Client: What chemical problem does this site on sulfopyruvate decarboxylase from Methanopyri pose?

Consultant: It is a largely helical surface where leucine, valine and phenylalanine lie among hydroxyl groups and charges of both signs. A binder has to cover the greasy parts without stranding polar groups away from water.

Client: The target sequence is MGMKRIEALRVVADVAERYDAVVTVHLGFPARELYRVNDRRLNFYMLGAMGQSCSVGLGLALCTDREVLAIEGDGGLMMNMGVLPTIAQERPRNYTLVLIDNSTYATTGDQPTPSDRIDWEKVAEAHGLTYFEASEPESAEVALEDALATEGPRMVRLEVEPGNADVPLIDLDPEEIKVRFVRALREG

The starting design, a 68-residue minibinder, is NPELDALNKEFRHAAMTIDDSDELLELGESLIEEALEIAENSDEDDAYAAFAQFVEIVSGILQVFYLR

Consultant: Every structure and binding outcome here is computed by prediction, and none is measured. Each mutant is built on and compared with the incumbent, the best design so far.

Client: Determine whether predicted binding rises after p.Leu67Ile.

Consultant: Yes, it rises. Binder residue 67, in the tail after helix 3, rests against the target's Lys178 and Val179 both before and after. Isoleucine is just as greasy but branches closer to the backbone, which may suit that spot, though the contacts alone don't explain the gain. This mutant becomes the incumbent.

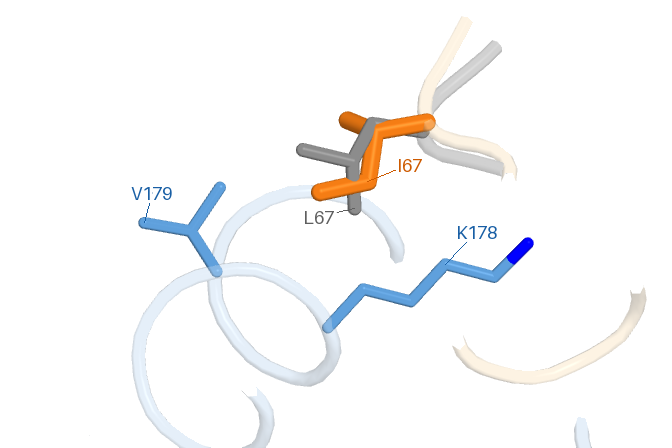
p.Leu67Ile beside Lys178 and Val179, with the old side chain gray, the new one orange and target residues blue. Dashes in these pictures mark polar contacts in a single prediction; a bond that most other predictions lack is treated as absent in the text.

Client: If p.Val64Pro were made, would you call the result a stronger or weaker binder?

Consultant: Weaker, by prediction. The binder's Val64, in helix 3, nestles against the target's Phe44, Leu60 and Phe181. Proline keeps these and adds target Val56, but it lacks the amide hydrogen that a helix uses for hydrogen bonding, so backbone strain is a plausible cause. Valine stays.

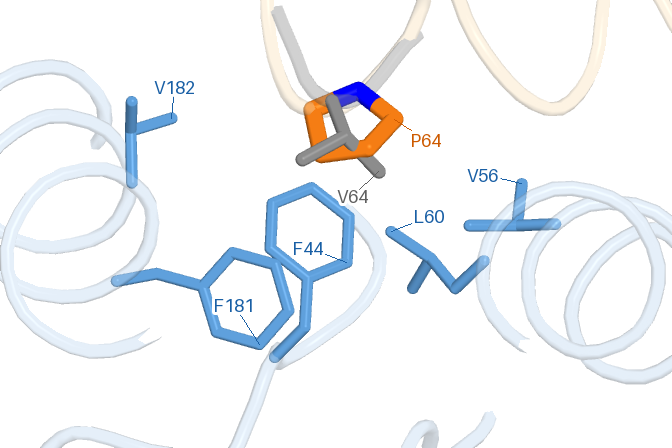
p.Val64Pro among the target's Phe44, Val56, Leu60, Phe181 and Val182.

Client: Real talk, is p.Glu56Arg/p.Tyr66Asn bad news for binding?

Consultant: Yes, predicted binding suffers. The binder's Glu56, in helix 3, hydrogen-bonds to target Ser55 and Thr86 and touches Val83. Arginine keeps Thr86 and Val83 but trades Ser55 for the backbone of Gly82, while binder Gln53 gains a hydrogen bond to target Gln89. In the tail, Asn66 preserves tyrosine's backbone hydrogen bond to target Lys178. Either the charge reversal or the missing ring could be responsible, and both changes are dropped.

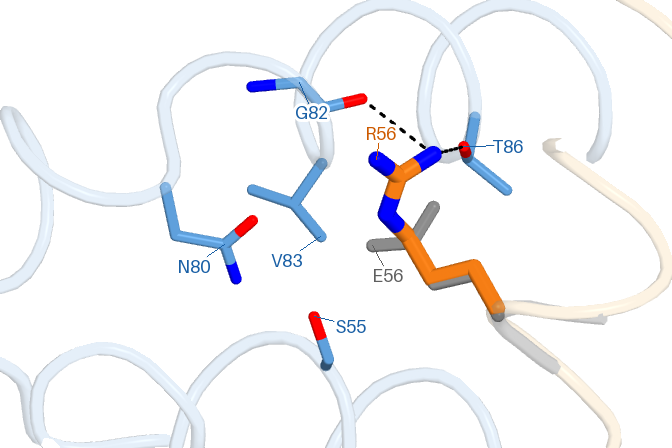
p.Glu56Arg near the target's Ser55, Gly82, Val83 and Thr86.

Client: Determine whether binding is expected to rise after p.Ile57Val.

Consultant: No, it falls. The binder's Ile57, in helix 3, spans the target's Leu62, Thr86 and Glu90, whereas valine, a carbon shorter, reaches only Leu62. Binder Asp5 also ceases to sit near the like charge of Glu90, but any relief seems outweighed by the lost packing. Isoleucine stays.

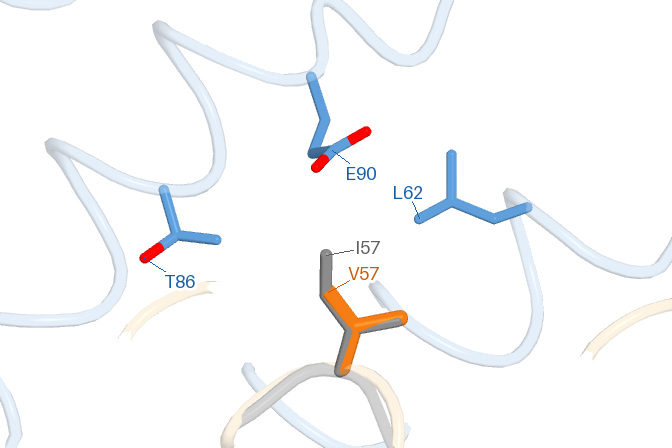
p.Ile57Val with the target's Leu62, Thr86 and Glu90.

Client: Would p.Gln53Arg/p.Gly60Ala make a stronger or weaker binder?

Consultant: Neither; the prediction is comparable to before. Both sit in binder helix 3. Arg53 lies against target Thr86 as glutamine does, and adds a hydrogen bond to it. Gly60 only grazes target Ser55 and Val56, and alanine also brushes Gly59. Meanwhile binder Glu56 loses Ser55, hydrogen bond included, and Val83. Gains and losses may cancel, and the incumbent stands.

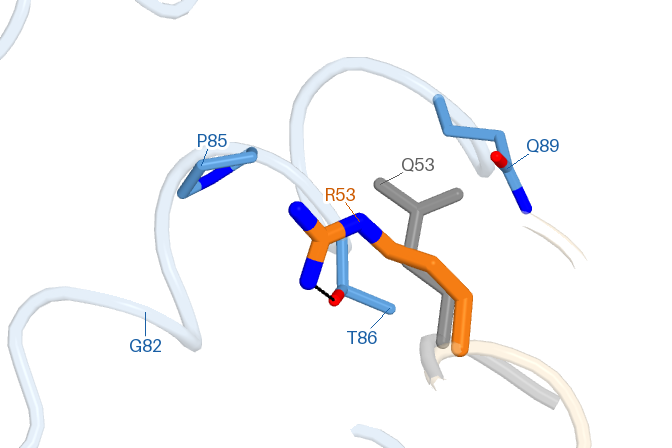
p.Gln53Arg near the target's Gly82, Pro85, Thr86 and Gln89.

Client: Is p.Arg12Gln/p.Gln63Glu bad news for binding?

Consultant: No, good news: predicted binding rises. In binder helix 1, Gln12 covers target Leu62 and Cys63 just as arginine does. In helix 3, Glu63 retains the contact with target Val56 and the backbone hydrogen bond to Lys178. The partners are unchanged, but the binder becomes more negative, which might suit the target's Lys178 and Arg186. Neither change can claim the credit alone. Both join Ile67 in the new incumbent.

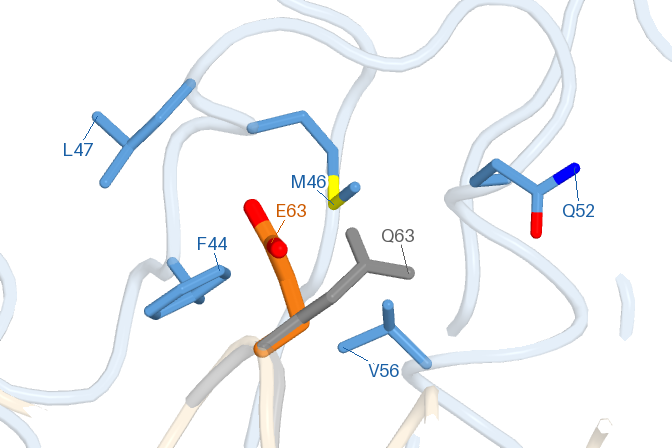
p.Gln63Glu near the target's Phe44, Met46, Leu47 and Val56.

Client: Determine whether predicted binding rises after p.Gln12Ala/p.Met16Asp.

Consultant: No, it falls sharply. Both are in binder helix 1. Ala12 still touches target Leu62 and Cys63. Met16 lies across target Cys63, Leu185 and Arg186, and aspartate gives up that packing for a backbone hydrogen bond to Arg186. Binder Phe65 also loses touch with Arg186. A short, charged side chain on a greasy patch is the likelier culprit, though the pairing prevents certainty. Neither is kept.

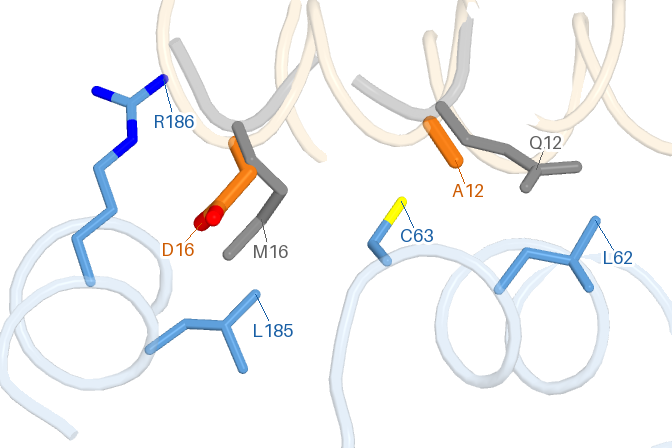
p.Gln12Ala/p.Met16Asp with the target's Leu62, Cys63, Leu185 and Arg186.

Client: If p.Gln53Arg/p.Glu56Met were made, would the binder be stronger or weaker?

Consultant: Neither, as modelled. Binder Arg53 touches target Thr86, as glutamine does, this time without a hydrogen bond. Binder Met56 keeps glutamate's packing against target Ser55, Val83 and Thr86 but forfeits its hydrogen bonds. The incumbent stays.

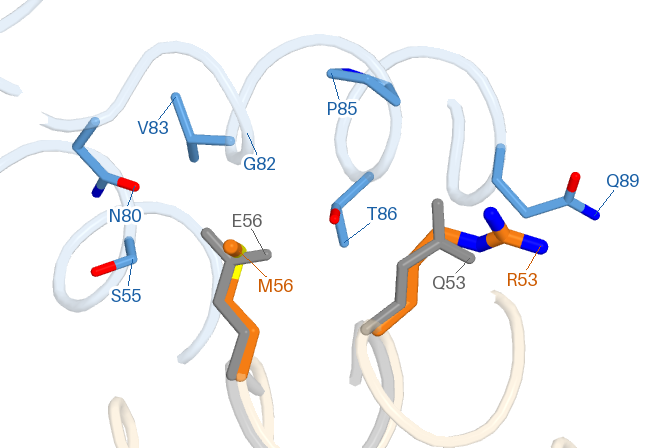
p.Gln53Arg/p.Glu56Met near the target's Ser55, Val83, Thr86 and Gln89.

Client: Real talk, is p.Glu56Met alone bad news?

Consultant: No, it's neutral news for predicted binding. Methionine again covers target Ser55, Val83 and Thr86 without hydrogen bonds, so Arg53 is apparently not masking a loss. Perhaps glutamate's bonds only just repay the cost of taking its charge out of water. It also suggests that losing the Ser55 bond is not enough to explain the Arg56 mutant. Glu56 remains.

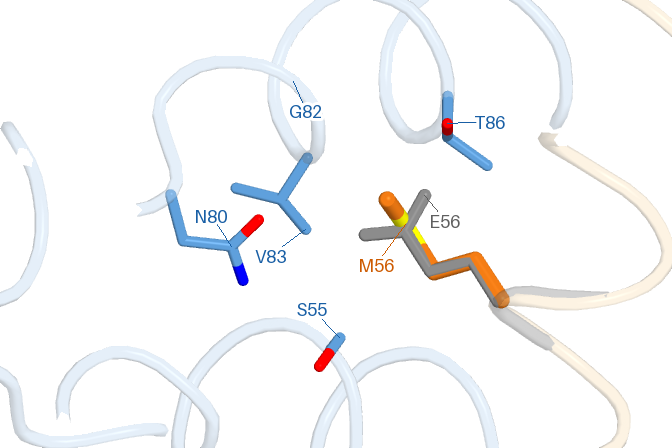
p.Glu56Met beside the target's Ser55, Val83 and Thr86.

Client: Determine whether binding rises after p.Phe65Met.

Consultant: No, it stays flat in the prediction. The binder's Phe65, at the end of helix 3, meets target Val182, Leu185 and Arg186, while methionine holds only Val182. The ring's extra reach seems dispensable, possibly because binder Met16 also covers Leu185 and Arg186. With no gain, Phe65 stays.

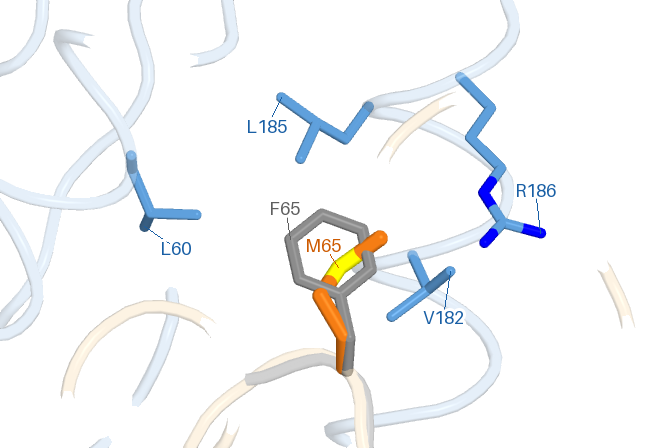
p.Phe65Met with the target's Leu60, Val182, Leu185 and Arg186.

Client: Would you call p.Glu44Asp stronger or weaker?

Consultant: Neither; expected binding is comparable. Binder residue 44 sits in a loop and has no lasting contact with the target in either form. Shortening it while keeping its charge presumably goes unnoticed at the interface. It is not adopted.

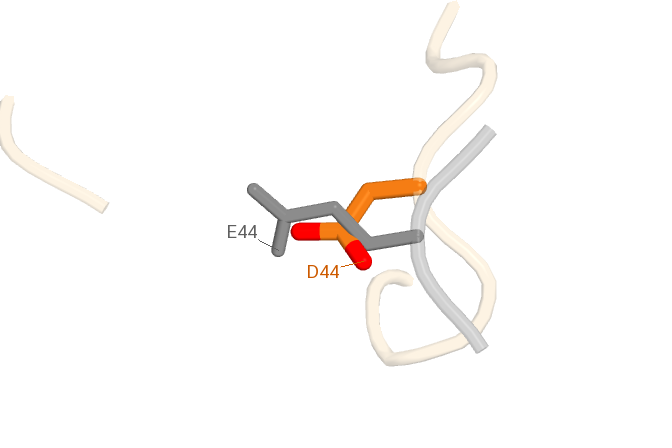
p.Glu44Asp, with no target residue close enough to be drawn.

Client: Is p.Gly60Ala by itself bad news?

Consultant: No, the predicted effect is neutral. The binder's new methyl group adds a glancing contact with target Gly59 to those with Ser55 and Val56, while binder Glu56 loses its packing against Ser55 and Val83. There seems to be room for alanine, but no net reward, so glycine stays.

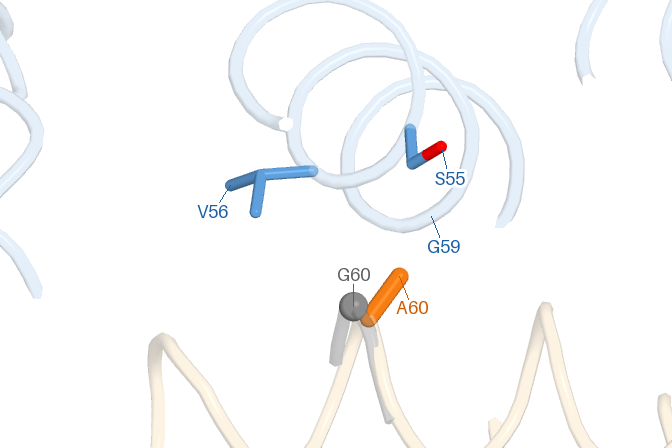
p.Gly60Ala facing the target's Ser55, Val56 and Gly59.

Client: Determine whether predicted binding rises after p.Phe54His/p.Glu56Met.

Consultant: No, it stays flat. Binder residue 54, in helix 3, makes no persistent target contact as phenylalanine or histidine. Binder Met56 once more keeps the packing with target Ser55, Val83 and Thr86 and sheds the hydrogen bonds. As that change is neutral alone, histidine probably matters little to the interface. The incumbent stands.

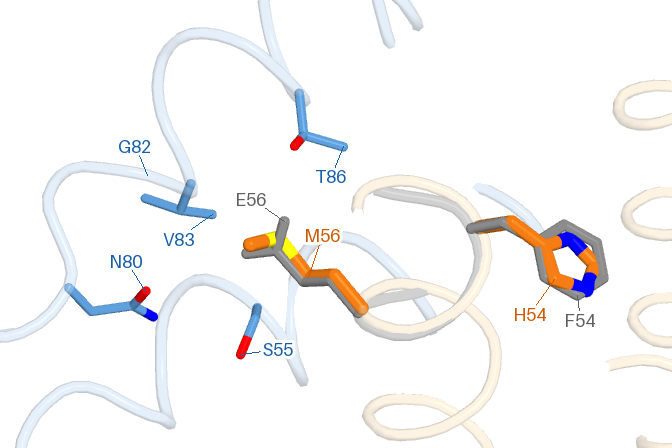
p.Phe54His/p.Glu56Met, with the target's Ser55, Val83 and Thr86.

Client: If p.Ala15Trp/p.Phe65Trp were made, would the result be stronger or weaker?

Consultant: Much weaker, by prediction, and the binder sits differently. Its Ala15, in helix 1, makes a backbone hydrogen bond to target Arg186. Trp15 instead lies against target Phe44, Lys178, Phe181 and Val182, with a backbone hydrogen bond to Lys178. Binder residue 65 leaves Val182, Leu185 and Arg186 for Lys178. The original arrangement probably cannot hold this much bulk, though either tryptophan could be the cause. Both are dropped.

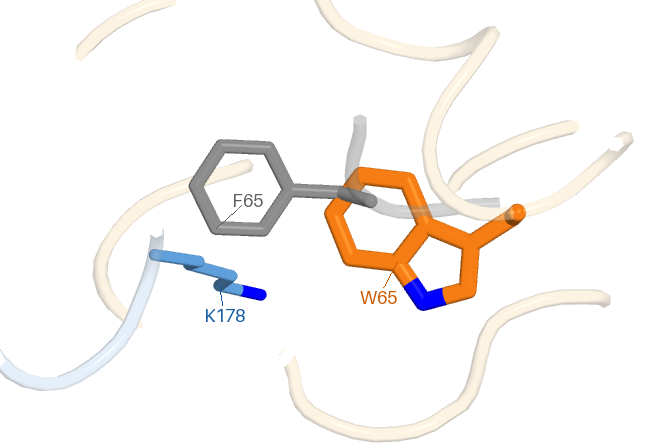
p.Phe65Trp by the target's Lys178, with the old binder laid onto the new pose.

Client: Real talk, is p.Asp19Glu bad news for binding?

Consultant: No, it's neutral in the model. The binder's Asp19, in the loop after helix 1, forms a salt bridge with target Arg186, which the longer glutamate merely brushes. The bridge seems to add little, perhaps because water competes for both charges. Aspartate stays.

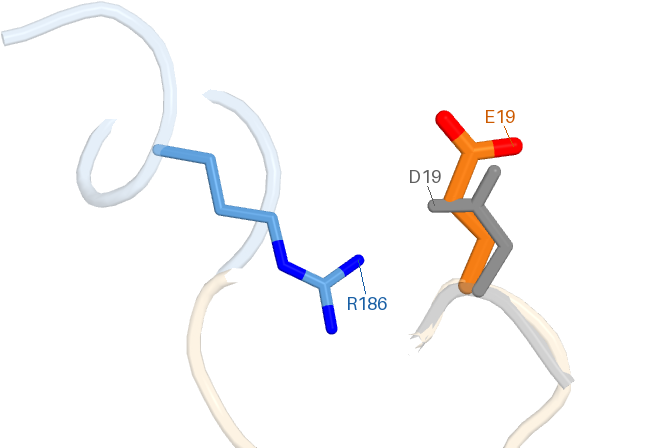
p.Asp19Glu beside the target's Arg186.

Client: Which design comes out best overall?

Consultant: The one carrying p.Arg12Gln/p.Gln63Glu/p.Leu67Ile. It is predicted to bind better than the start, through a confidently modelled interface in which its Ile67 also touches target Glu175.

Its sequence is NPELDALNKEFQHAAMTIDDSDELLELGESLIEEALEIAENSDEDDAYAAFAQFVEIVSGILEVFYIR

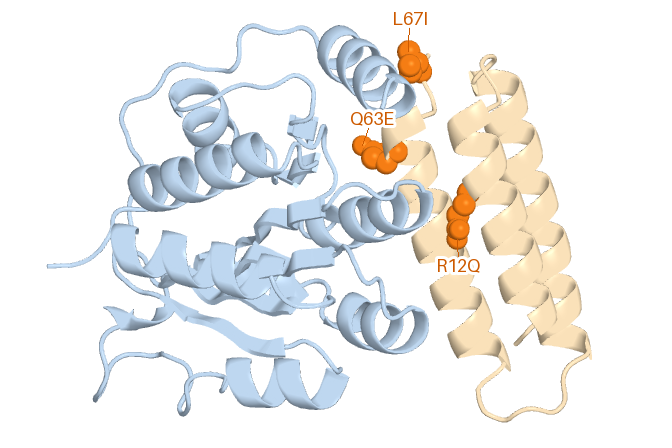
The final complex, with the target pale blue, the binder pale orange and side chains that differ from the start as orange spheres.

Client: So what does this target want from a binder?

Consultant: The predictions favor well-fitted hydrophobic side chains: binder Ile57 reaching across target Leu62, Thr86 and Glu90, Val64 against Phe44, Leu60 and Phe181, and probably Met16 over Cys63, Leu185 and Arg186. Binder Ile61 covers target Gly59 and Cys63, though it is never varied. The predictions also prefer isoleucine to leucine at binder position 67, and Gln12 with Glu63 as a pair.

There is latitude elsewhere in the binder: glutamate or methionine at 56, glycine or alanine at 60, phenylalanine or methionine at 65, and either acid at 19. The predictions argue against shortening Ile57, putting proline at 64, and combining Arg56 with Asn66. They argue most strongly against Ala12 with Asp16, and against tryptophans at both 15 and 65.